# Editing an antibody Fv against a Frigidibacter glutaredoxin domain-containing protein

Target sequence: MSHNHIELFTTPTCPDCVILKRWLEAQGLVYIERDLRNPGIAEEARRRTGLRIAPITIIDGKALWGPAADQIARLRPLIGVAHAD

Starting Fv, with heavy (H:) and light (L:) chains each numbered sequentially: VH: QVQLKQSDAELVKPGASVKISCKASGYSLDTAWVHWVKQKPEQGLDWIGYIDLFFGEPKYNEKFKDKVTLTADKSSSTASMHLNSLTSEDSAVYFCKRTYSYFDYWGQGTTLTVSS VL: DILMTQSHKFMSTSVGDRVSITCKASQDIGWDLAWYQQKPGRSPKVLIYSADNKYTGVPDRFTGSGSGTDFTLTISNVQSEDLTDYFCQQGYEPTFTFGVGTKLELK

All structures and binding outcomes here come from computer prediction rather than measurement.

## Design 1: L:W31L + L:S50Q

With L:W31L + L:S50Q, predicted affinity for the target worsens. The edits trade an aromatic ring in CDR-L1 for a smaller aliphatic group and lengthen a polar side chain in CDR-L2. Neither version docks reliably, so contacts cannot explain the difference. The starting Fv remains the current lead.

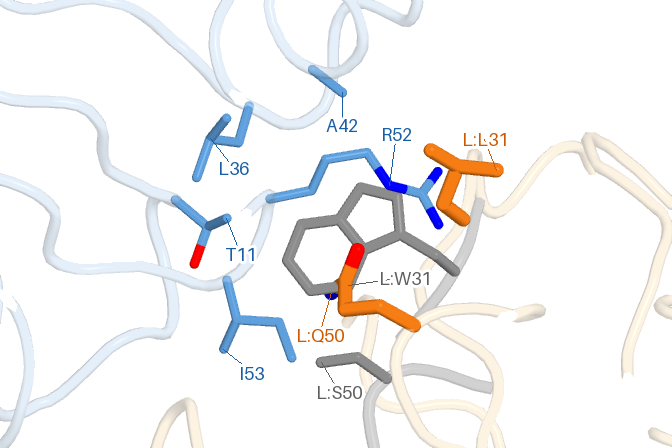
L:W31L + L:S50Q near target Leu36, Arg52 and Ile53, with old side chains gray, new ones orange and target residues blue. The close-ups each come from a single predicted structure, whose polar contacts are dashed; only those that persist from model to model count as bonds in the text.

## Design 2: L:W31F

Binding after L:W31F is predicted to be weaker. Phenylalanine keeps an aromatic ring but lacks tryptophan's breadth and ring NH. With the binding mode still uncertain, we cannot tell which feature matters. L:Trp31 stays.

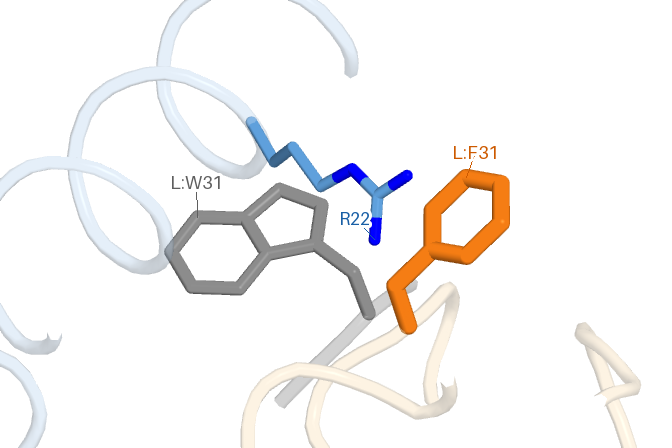
L:W31F with target Arg22, the old binder laid onto the new pose.

## Design 3: L:P94F

Compared with the current lead, the L:P94F variant is predicted to bind far better. A well-defined complex now appears, with L:Phe94 in CDR-L3 resting against the target's Thr13. The ring may supply useful nonpolar surface, and removing proline may also free the loop's backbone. This becomes the current lead.

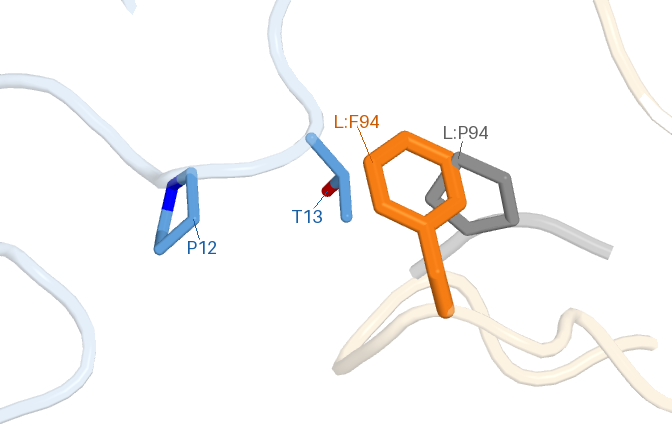
L:P94F beside target Pro12 and Thr13.

## Design 4: L:D52Q + L:Y92F

Built from the current lead, L:D52Q + L:Y92F is by far the weaker predicted binder. In the lead, L:Asp52 in CDR-L2 forms a salt bridge with the target's Arg52, and L:Tyr92 in CDR-L3 lies against its Arg37. The variant has no reliable placement. Losing the negative charge is a plausible cause, but the missing hydroxyl could also matter. Both edits are dropped.

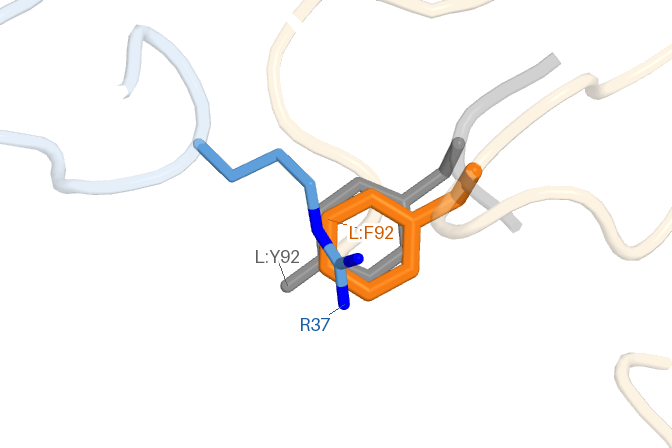
L:Y92F with target Arg37, the variant laid onto the earlier design's pose.

## Design 5: H:T99V + L:D32M + L:G91Y

With H:T99V + L:D32M + L:G91Y, predicted affinity improves. In CDR-H3, H:Thr99 had no lasting contact, while valine brushes the target's Pro15 and Asp16. In CDR-L1, L:Asp32 only grazed target Thr13, while methionine settles against Thr11. L:Tyr91 in CDR-L3 keeps the backbone hydrogen bond that glycine made to Thr13. A hydrogen bond to the target's Ala54 backbone also passes from H:Tyr100 to H:Ser101.

Replacing polar groups with nonpolar ones may make these positions easier to bury, though no edit can be credited separately. All three are carried forward.

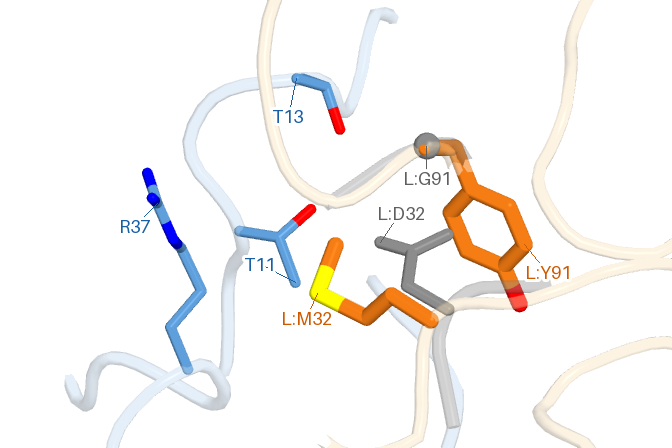
L:D32M + L:G91Y near target Thr11, Thr13 and Arg37.

## Design 6: H:Y100R + H:S101Y

Binding after H:Y100R + H:S101Y is predicted to be stronger. In CDR-H3, H:Tyr100 lay against the target's Asp16, Pro55, Gly66 and Pro67 and hydrogen-bonded to the Gly66 backbone. H:Tyr101 takes over the Gly66 bond, covers Ile53, Ala54, Pro55, Gly66 and Pro67, and bonds to Asp16 through its own backbone. H:Arg100 forms a salt bridge with Asp16. Tyrosine plausibly suits this patch because its ring can lie against prolines while its hydroxyl reaches exposed backbone.

Other contacts shift too. H:Trp33 gains the target's Thr13, and H:Asp52 pairs with its Arg22. L:Trp31 moves from Thr11 to Ile53 and loses a hydrogen bond to the Leu36 backbone, while the L:Ser50 backbone releases Arg52. Both edits join the current lead.

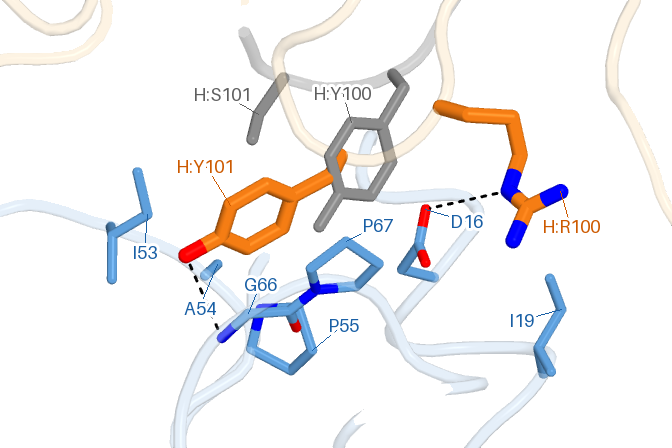
H:Y100R + H:S101Y with target Asp16, Pro55, Gly66 and Pro67, the old binder laid onto the new pose.

## Design 7: H:Y101I + H:Y102F

Against the current lead, H:Y101I + H:Y102F is predicted to bind far worse. H:Ile101 merely grazes the target's Ala54, giving up tyrosine's broad coverage and hydrogen bonds. H:Phe102 still meets Ile53 but lacks the bond H:Tyr102 made to the Ala54 backbone. The light chain regains its two hydrogen bonds lost in design 6, but L:Met32 leaves target Leu36. CDR-H3 seems to need shape and polar groups that these nonpolar substitutes lack. Both tyrosines stay.

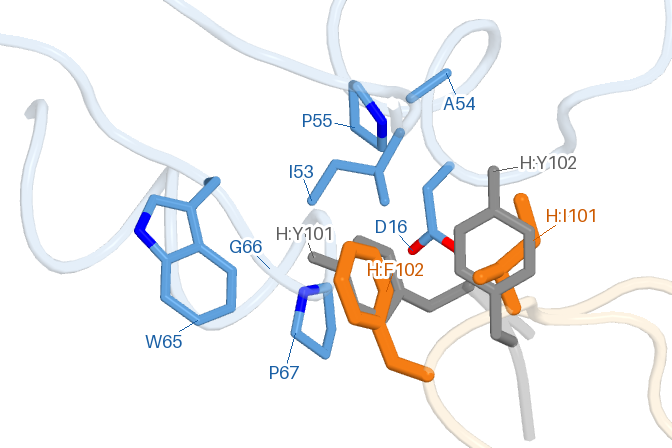
H:Y101I + H:Y102F near target Ile53, Ala54, Gly66 and Pro67.

## Design 8: H:V99I + L:D28R

The H:V99I + L:D28R variant is the weaker predicted binder. Isoleucine touches the target's Pro15 as lightly as valine did, and the charge reversal in CDR-L1 ends a faint contact with its Pro39. Such small contact changes do not explain the result. Neither edit is kept.

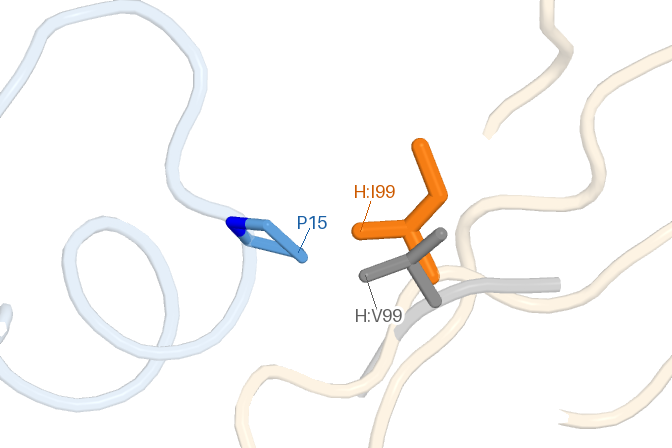
H:V99I beside target Pro15.

## Design 9: H:F55M + H:Y101N + L:Y49M

With H:F55M + H:Y101N + L:Y49M, predicted affinity worsens. H:Met55 in CDR-H2 leans on the target's Arg22 as phenylalanine did, while the framework edit at L:49 loses a glancing contact with Ile53. H:Asn101 keeps Ile53 and Ala54 and hydrogen-bonds to the Ala54 backbone, but no longer reaches the prolines. H:Tyr102 picks up Gly66, including its backbone hydrogen bond, which may partly compensate for the shorter side chain. The current lead is unchanged.

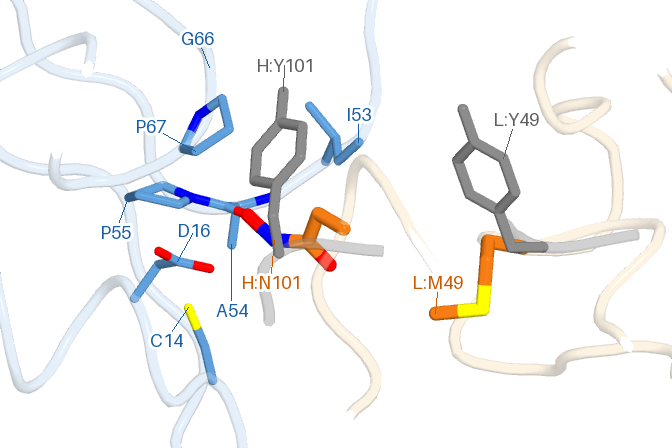
H:Y101N + L:Y49M with target Ile53, Ala54, Pro55 and Pro67.

## Design 10: H:F103H + L:S50I

Binding after H:F103H + L:S50I is predicted to be much weaker. Histidine in CDR-H3 loses phenylalanine's light touch on the target's Pro67. L:Ile50 contacts both Arg52 and Ile53 but cannot make serine's hydrogen bond to the Arg52 backbone. Extra nonpolar contact may be a poor exchange for that bond, although the histidine could also contribute. Both edits are dropped.

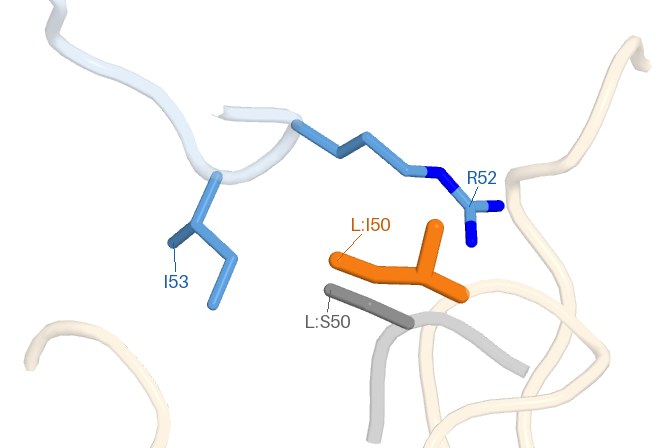
L:S50I beside target Arg52 and Ile53.

## Design 11: L:W31I + L:Y91S

Relative to the current lead, L:W31I + L:Y91S is predicted to bind far worse. L:Trp31 spans the target's Leu36, Arg52 and Ile53, whereas isoleucine reaches only Arg52. L:Met32 also loses Leu36. L:Ser91 preserves the backbone bond to Thr13, and the L:Tyr92 backbone gains one to Arg37. The shrunken CDR-L1 surface is the likelier cause, in keeping with the earlier tryptophan replacements. Neither edit is carried forward.

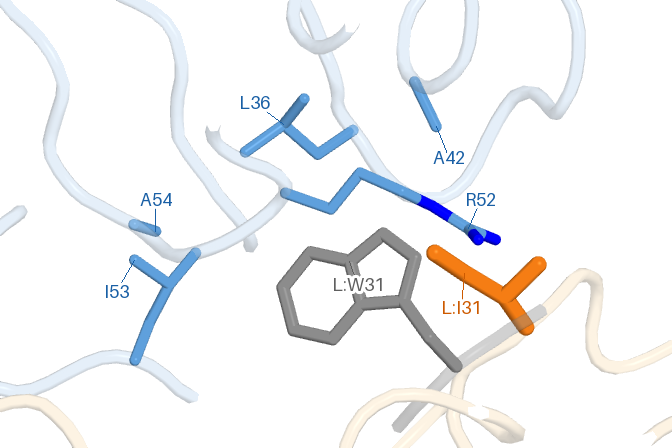
L:W31I near target Leu36, Arg52 and Ile53.

## Design 12: L:S50D + L:A51V

The L:S50D + L:A51V variant is much the weaker predicted binder. Aspartate might seem a natural partner for the target's Arg52, yet no new salt bridge forms there. L:Asp50 bonds to it through its own backbone, losing serine's packing and its bond to the target backbone. L:Val51 loses alanine's slight contact with Arg52, and L:Met32 leaves Leu36, although H:Glu57 gains a salt bridge with Arg22. This part of CDR-L2 may need small side chains to sit close. The current lead stands.

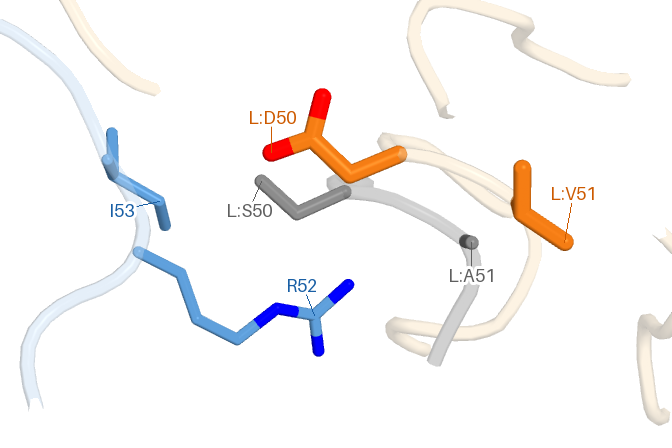
L:S50D + L:A51V beside target Arg52 and Ile53.

## Design 13: H:W33Y + L:W31I

With H:W33Y + L:W31I, predicted affinity worsens sharply. In the lead, H:Trp33 in CDR-H1 covers the target's Thr13, Cys14, Pro15 and Val18, while L:Trp31 holds the patch around Arg52. With both broad rings replaced, the Fv has no dependable placement. L:W31I already appeared in a much weaker prediction, so the cost of H:W33Y itself is unknown. Both tryptophans stay.

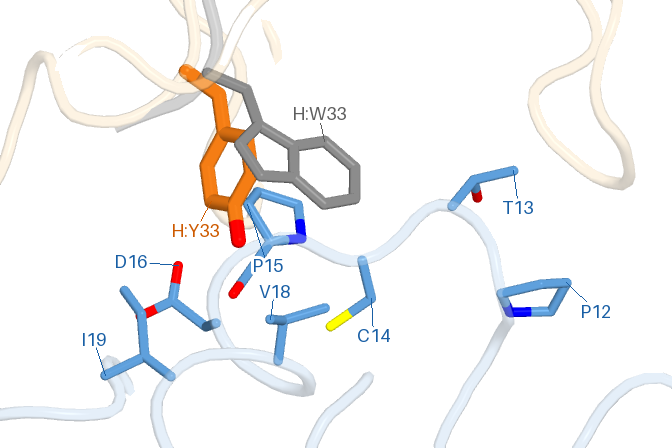
H:W33Y with target Thr13, Cys14, Pro15 and Val18, the variant laid onto the earlier design's pose.

## Design 14: H:Y101T + L:Y92N + L:F94M

Binding after H:Y101T + L:Y92N + L:F94M is predicted to be far weaker. The edits remove aromatic rings from the target's Pro55/Gly66/Pro67 patch, Arg37 and Thr13, respectively, and the complex becomes uncertain. Losing so much flat contact surface is a likely cause, but the blame cannot be divided. None is kept.

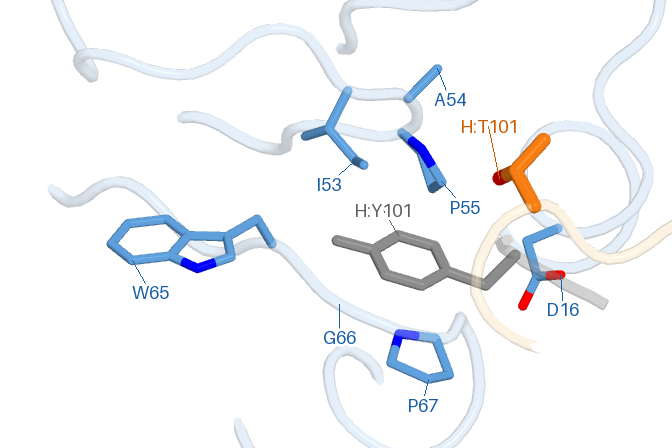
H:Y101T with target Asp16, Pro55, Gly66 and Pro67, the variant laid onto the earlier design's pose.

## Design 15: H:R100Y + L:Y91D

Set against the current lead, H:R100Y + L:Y91D is predicted to bind better. H:Tyr100 gives up the salt bridge to the target's Asp16 and rests on Pro67, this time with H:Tyr101 alongside. L:Asp91 keeps the backbone bond to Thr13, and L:Asn53 gains a hydrogen bond to the Arg52 backbone. The salt bridge thus appears dispensable, suggesting that H:Tyr101 mattered more in design 6. The present gain cannot be assigned to either edit alone, and both are kept.

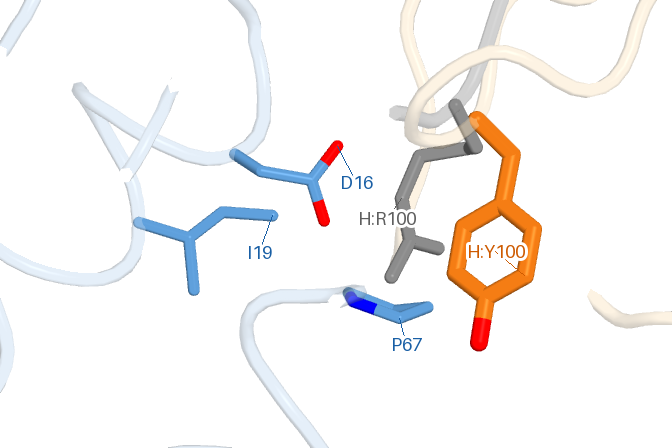
H:R100Y near target Asp16, Ile19 and Pro67.

## The resulting Fv

Design 15 is the best overall, with a confidently modelled interface and far better predicted binding than the start. Its net edits are H:T99V + H:S101Y + L:D32M + L:G91D + L:P94F.

Final sequence: VH: QVQLKQSDAELVKPGASVKISCKASGYSLDTAWVHWVKQKPEQGLDWIGYIDLFFGEPKYNEKFKDKVTLTADKSSSTASMHLNSLTSEDSAVYFCKRVYYYFDYWGQGTTLTVSS VL: DILMTQSHKFMSTSVGDRVSITCKASQDIGWMLAWYQQKPGRSPKVLIYSADNKYTGVPDRFTGSGSGTDFTLTISNVQSEDLTDYFCQQDYEFTFTFGVGTKLELK

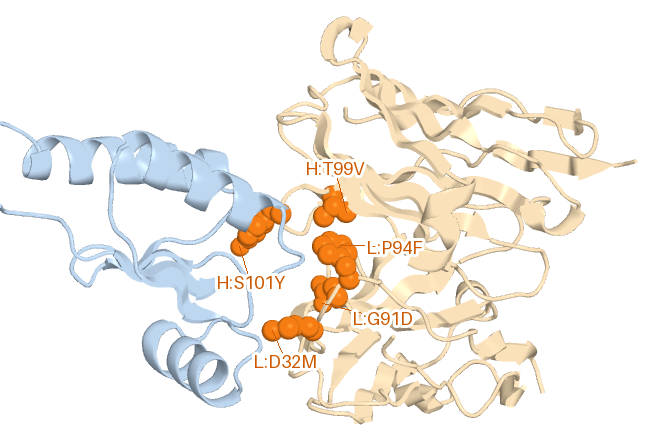
The whole final complex, with the target pale blue, the binder pale orange and side chains that differ from the start as orange spheres.

## What this target wants from a binder

The predictions favor broad aromatic surfaces backed by hydrogen bonds to the target's backbone. Around its Thr13 to Val18, that surface comes from H:Trp33, L:Phe94 and L:Phe96, with H:Val99 on Pro15. L:P94F is the only gain traced to a single edit. L:91 binds Thr13 through its backbone with every side chain tried.

The target's Ile53 to Pro55 and Gly66 to Pro67 favor the tyrosines at H:100, H:101 and H:102. Its Leu36 and neighbors favor a large ring at L:31 and nonpolar L:Met32. Its arginines take acidic or aromatic partners: H:Asp52 and H:Phe55 at Arg22, L:Tyr92 at Arg37, and L:Asp52 at Arg52, whose backbone also bonds to the small polar L:Ser50 and L:Asn53.

The predictions argue against shrinking L:Trp31 or H:Tyr101, enlarging L:Ser50, neutralizing L:Asp52, or counting on a new salt bridge to improve binding. Most of these cautions rest on combined edits, so they are inferences about each position.